# Substitutions in a minibinder against a homing endonuclease domain

The target was a DOD-type homing endonuclease domain-containing protein from a marine metagenome.

Target sequence: MYDYYIVGFLYNKGYVDLIRGAVRVQCQDHDILEYIKQVLGKGSIHGNILRIYDKDIADKVSYYRRLDISAIPPEEFCNFVRGYFDAHGCVYVRQDKYAQVTMTLRRDFAYYIQNILIFNGIESIVKPLKSSFQLTVSKRVAIEKFKAFIYRDSVCRMESKHSRLFSV

Starting binder sequence: MSEKDKLKNRLTIQLMNALMEAMTHSEEGLKKFKKLQKELAKVKNLKELYAVLEEIKAAGQEDIYKEFKARADKLDAQ

In silico complex, binder last:
């Protein structure tokens, strides 16, 4: 069984060196670093960086990046999306006081996240950028559903993004 | 939610993912995918799922149609 929040958080984030057996994760939210350390079982935190020297853990984290996203259990979608959102998502407060959520993703992954969202009643737009794709959730109803979807019964979350989403 | 409804939901999202992998590599395929995606998100029961499967066949996705039709038939028989 995987911790799908951590799978989402580390999916395209962090540094993995399979030769040295090293994992490095930079995050401003220290509670997230402590959570990752607790679940992975090793590491030291100095400043905003968690470092792990363990070949089995490096292999595990490397495997997260090759994990077949379509094999993620549907009941874990909310945890996977929250992890990815915390690592890569942006919250923008619009002039009309509504939040907008964006994520910049590879093409396949952008549409995969969109499938998860729309299946859960959450509208989003995927637009190409120069070298990536941008997924945007912007309608007020969609933002409220997105918040409910990712934060219900959450154990770990990035408090800065949570606070920003709930400020509006 | 019944167990049958949970299995139908799982089948539907897996179908959406299969279509994404098959269709989103060209502009024409992407347009067809977006239409099917919206329809699949609205599916409430197996009857509606079967209707979208026929559209998937018509869109030229024979391998996906065959696989997911068979899986829907197994679910329908329960």

All structures and outcomes described here were computed, and none was tested by experiment.

1. The Ile13Thr variant was predicted to bind less strongly than the starting design. Ile13, in the binder's first helix, had rested against target Phe77, Asn115 and Phe119, whereas threonine reached only Phe77. The smaller, more polar side chain probably covered this largely hydrophobic patch poorly. A salt bridge from binder Arg10 to target Glu75 also disappeared.

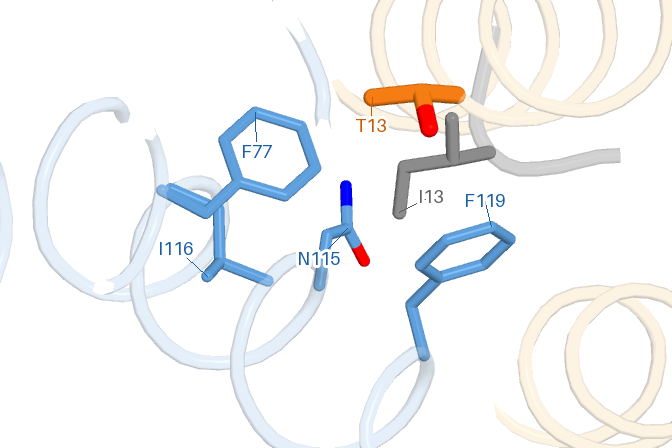
Ile13Thr, with the old side chain in gray, the new one in orange, and target Phe77, Asn115, Ile116 and Phe119 in blue. Throughout, dashed lines are the polar contacts of just the one model drawn; some don't hold up in repeat predictions, and the text doesn't count them.

2. Lys74Ala likely left complex formation unaffected. Neither residue at this position in the binder's fourth helix made a lasting contact with the target, and the starting design was retained.

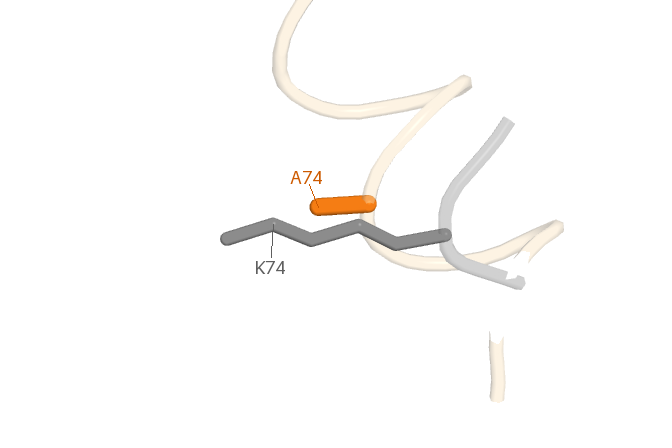
Lys74Ala, with no target residue near enough to be drawn.

3. With Leu30Asp introduced, the predicted affinity fell sharply. Leu30, in the binder's second helix, had lain against target Tyr111, a contact that aspartate did not maintain. Hydrogen bonds from the binder's Met16 backbone to target Asn115 and from binder His25 to target Arg107 were lost too, as was the Arg10 salt bridge. Replacing a hydrophobic contact with a charge apparently unsettled the wider interface.

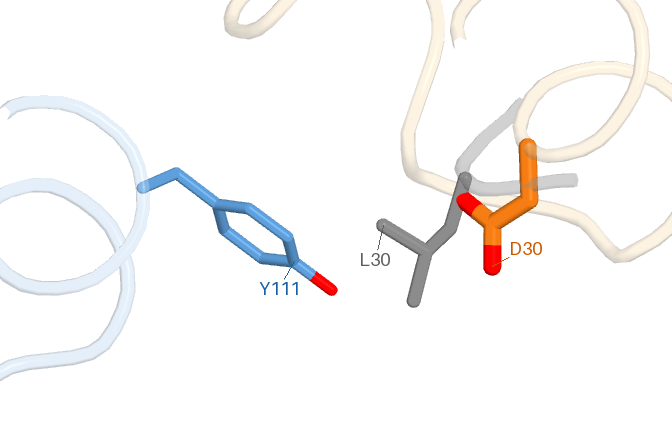
Leu30Asp beside target Tyr111.

4. The computed effect of Asn17Asp on binding was negative. Like asparagine, aspartate at this first-helix position touched target Tyr112 and hydrogen-bonded to target Asn115, although the binder's Arg10 salt bridge was lost. The local contacts did not explain the result, but partly burying a charge may have been costly.

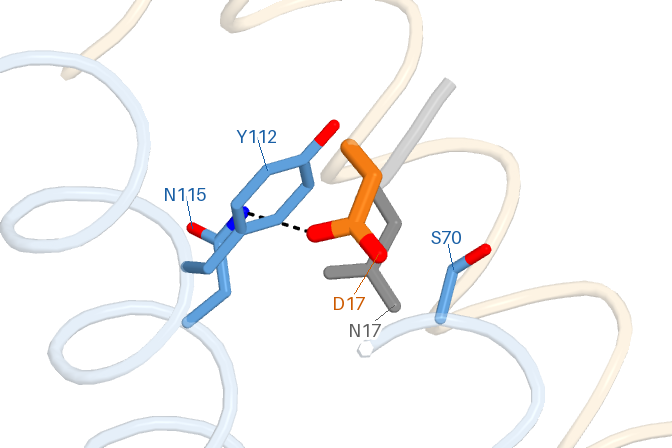
Asn17Asp with target Ser70, Tyr112 and Asn115.

5. The Ile13Phe variant was predicted to bind more strongly than the starting design. The ring kept the contacts with target Phe77, Asn115 and Phe119 and extended to Ile116, while binder Met16 gained contact with target Ile118. Fuller coverage of the hydrophobic patch seemingly outweighed the loss of the Arg10 salt bridge and of the contact between binder Met20 and target Asp108. This variant became the best design so far.

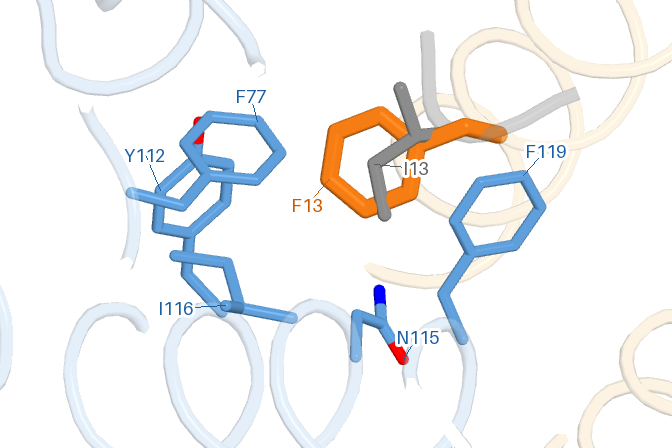
Ile13Phe among target Phe77, Tyr112, Asn115, Ile116 and Phe119.

6. Phe13Leu likely disfavored complex formation. Leucine still met target Phe77 and Asn115 but no longer Ile116 or Phe119. Binder Met20 regained target Asp108, while binder Met16 and Thr24 parted from target Ile118 and Tyr111, respectively. Hydrophobicity alone seemed insufficient without the reach of the ring, and Phe13 was kept.

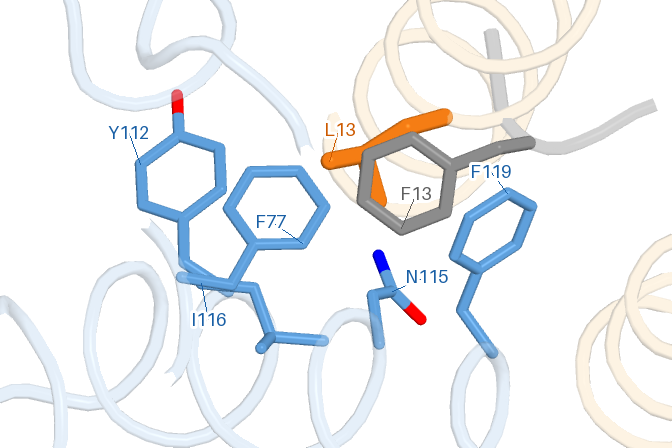
Phe13Leu with target Phe77, Tyr112, Asn115, Ile116 and Phe119.

7. With Phe13Leu/Lys38Tyr/Ala41Asp introduced, the predicted affinity dropped steeply. The variant could not be placed reliably on the target, so its contacts were unknown. In the binder's second helix, Ala41 had sat against target Ile118 and Lys38 had only grazed it. Leu13 alone had cost less, suggesting that one or both of the other substitutions added to the loss, perhaps by putting a carboxylate against that isoleucine.

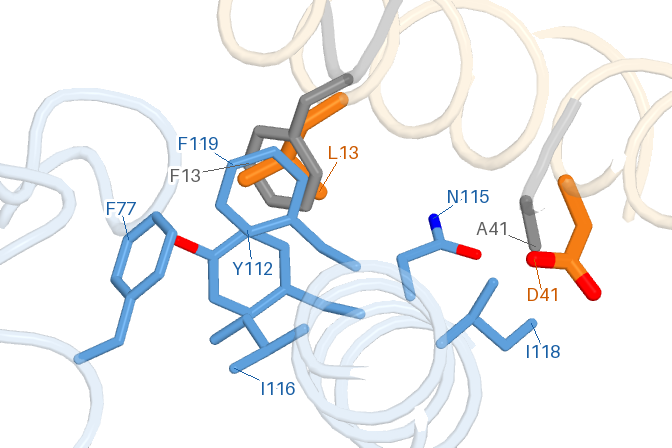
Phe13Leu and Ala41Asp with target Phe77, Tyr112, Asn115, Ile116, Ile118 and Phe119.

8. The modelled effect of Tyr50Phe on binding was neutral. Neither ring at this position in the binder's third helix engaged the target consistently, so the hydroxyl had no evident role at the interface. The substitution was not carried forward.

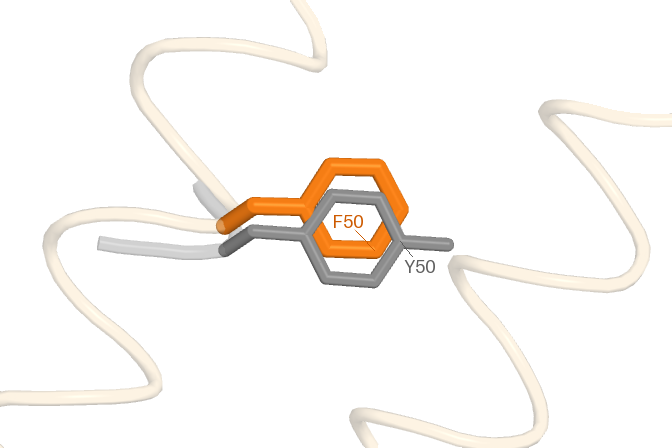
Tyr50Phe, with no target residue close enough to appear.

9. The Phe13His variant was predicted to bind less strongly than the best design so far. Histidine kept contact with target Phe77, Ile116 and Phe119 but not Asn115, and binder Thr24 lost touch with target Tyr111. A smaller, more polar ring was probably a poorer match for the hydrophobic patch.

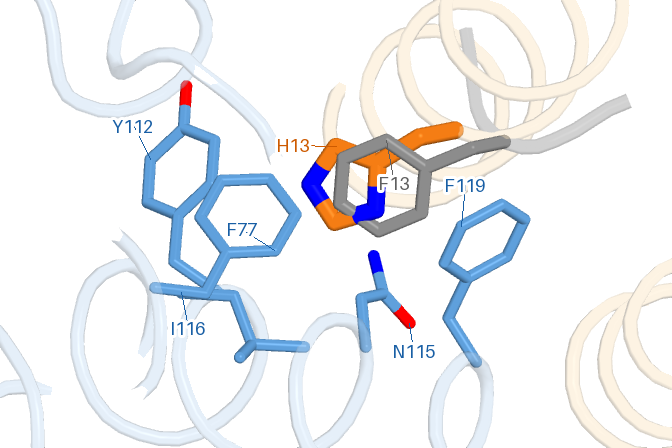
Phe13His with target Phe77, Tyr112, Asn115, Ile116 and Phe119.

10. Met20Phe likely hindered complex formation. Met20, in the binder's first helix, had lain against target Tyr111 and Tyr112, and phenylalanine added Asp108. However, the adjoining binder loop lost both the Thr24 contact with target Tyr111 and the His25 hydrogen bond to target Arg107. The rigid, bulky ring may have gained its contact by crowding the loop away.

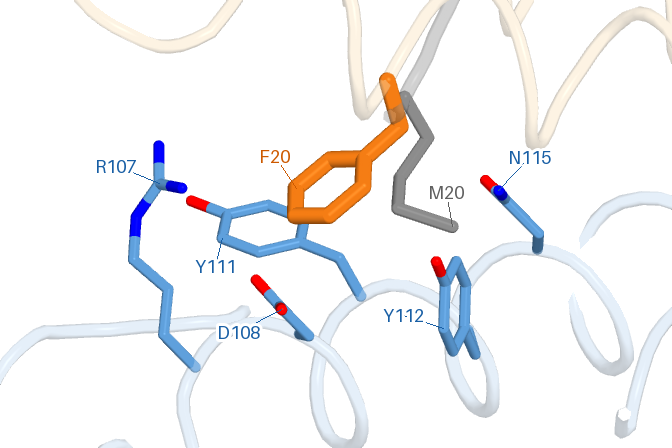
Met20Phe with target Arg107, Asp108, Tyr111, Tyr112 and Asn115.

11. With Lys34Tyr introduced, the predicted affinity rose. Lys34, in the binder's second helix, had merely brushed target Val126. Tyrosine lay against target Gln114 and hydrogen-bonded to it, while binder Gln37 gave up its own bond to that residue. Binder Phe13 also gained contact with target Tyr112. A broad ring with a polar tip plausibly suited the glutamine, and this variant became the best design so far.

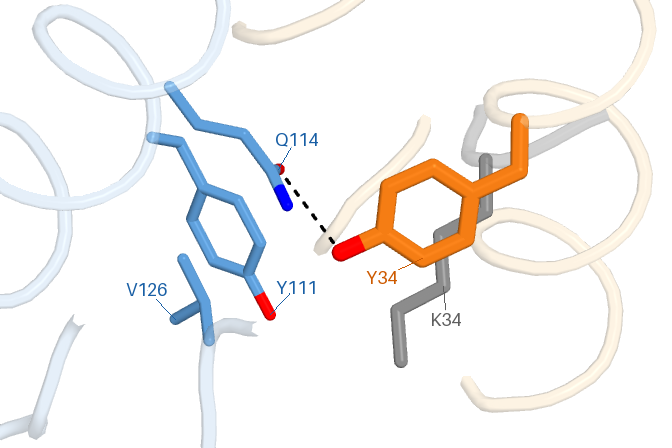
Lys34Tyr with target Tyr111, Gln114 and Val126.

12. The computed effect of Asn17Leu/Tyr34Trp/Gln37Lys on binding was strongly negative. No dependable binding arrangement emerged. Binder Asn17 and Gln37 had both hydrogen-bonded to target Asn115, and binder Tyr34 to target Gln114. Leucine has no polar side-chain group, tryptophan lacks the hydroxyl, and lysine can donate hydrogen bonds but not accept them. Disruption of this network was a plausible cause, though no single substitution could be blamed.

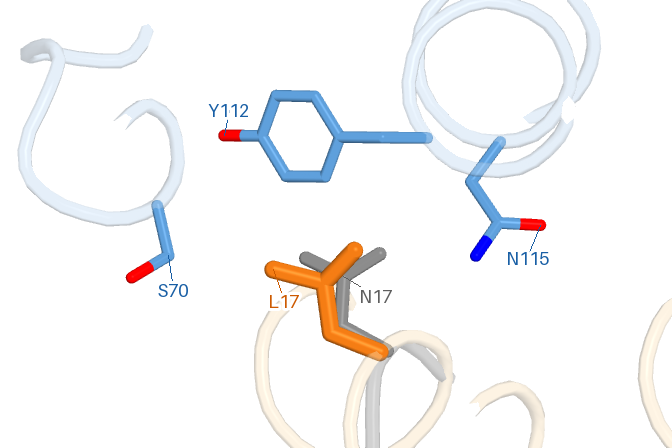
Asn17Leu, with the variant laid onto the earlier design's pose, beside target Ser70, Tyr112 and Asn115.

13. The Phe13His variant, now carrying Tyr34, was predicted to bind less strongly than the best design so far. Histidine touched target Phe77, Asn115 and Ile116 but gave up Tyr112 and Phe119. A new hydrogen bond from binder Glu21 to target Tyr112 apparently did not compensate for the reduced coverage, and Phe13 was again kept.

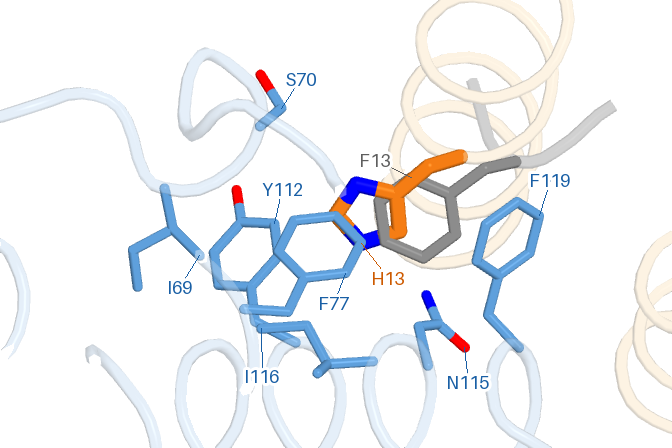
Phe13His with target Ile69, Ser70, Phe77, Tyr112, Asn115, Ile116 and Phe119.

14. Phe13Tyr/Met20Ala/His25Tyr likely favored complex formation. Tyr13 kept target Phe77, Asn115 and Ile116, exchanged Phe119 for Ser70, and hydrogen-bonded to the backbone of Tyr112. Binder Gln14 and Asn17 formed new hydrogen bonds to target Ser70, while binder Met16 lost target Ile118. Ala20 only skimmed the target, relinquishing methionine's close contacts with Tyr111 and Tyr112. In the binder loop, Tyr25 lay against target Arg107 and hydrogen-bonded to it, as histidine had. The added polar contacts may have helped, but no substitution was tested alone, and all three were carried forward.

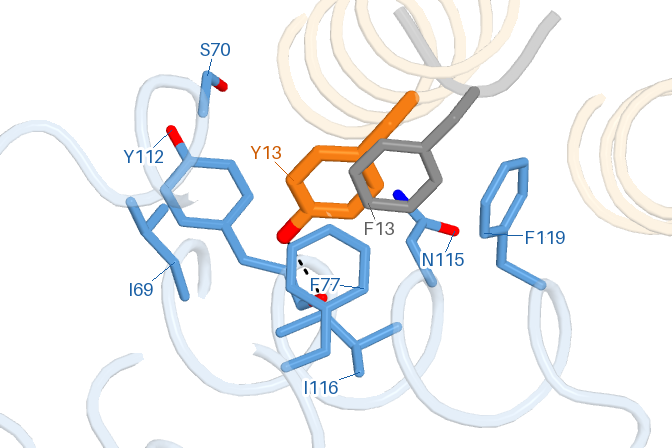
Phe13Tyr with target Ile69, Ser70, Phe77, Tyr112, Asn115, Ile116 and Phe119.

15. With Tyr34Thr/Gln37Arg/Ala41Val introduced in the binder's second helix, the predicted affinity fell. Threonine lost the contact that Tyr34 had made with target Gln114. Gln37 had by now regained its hydrogen bond to Gln114; arginine preserved this and the bond to target Asn115, and lay closely against Gln114 as well as Ile118. Valine, like alanine, touched target Ile118. Loss of the ring was the most visible explanation, although it was not isolated, and the substitutions were discarded.

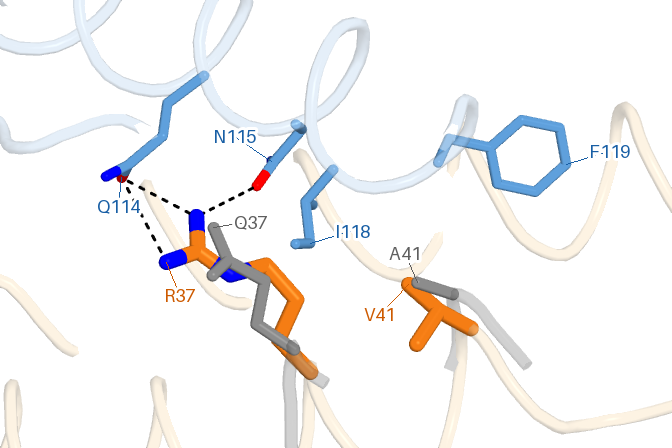
Gln37Arg and Ala41Val with target Gln114, Asn115, Ile118 and Phe119.

The best design overall was variant 14, which differed from the start by Ile13Tyr/Met20Ala/His25Tyr/Lys34Tyr. It was predicted to bind far more strongly than the starting design, with a confidently modelled interface.

Final binder sequence: MSEKDKLKNRLTYQLMNALAEAMTYSEEGLKKFYKLQKELAKVKNLKELYAVLEEIKAAGQEDIYKEFKARADKLDAQ

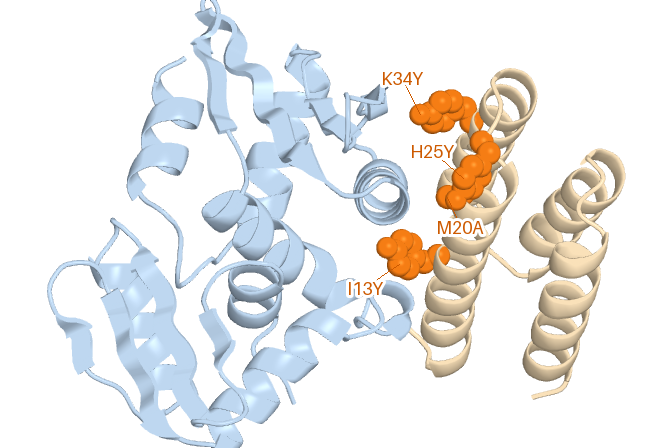
The final complex, with the target in pale blue, the binder in pale orange, and side chains that differ from the start as orange spheres.

The predictions favored a binder whose first two helices and connecting loop covered the target's helical surface from Arg107 to Phe119. At binder position 13, they favored a large aromatic ring against target Phe77 and Ile116: phenylalanine, or tyrosine together with Ala20 and Tyr25. Tyrosine at binder position 34 suited target Gln114, and Leu30 supplied hydrophobic contact with target Tyr111. The best design also kept the neutral amides Asn17 and Gln37 bonded to target Asn115, a hydrogen-bonding ring at position 25 beside target Arg107, and a small nonpolar residue at position 41 against target Ile118.

The predictions argued against smaller side chains at binder position 13, aspartate at 17 or 30, and phenylalanine at 20. They also cautioned against replacing several hydrogen-bonding residues at once, while the substitutions away from the interface, at positions 50 and 74, offered no expected gain.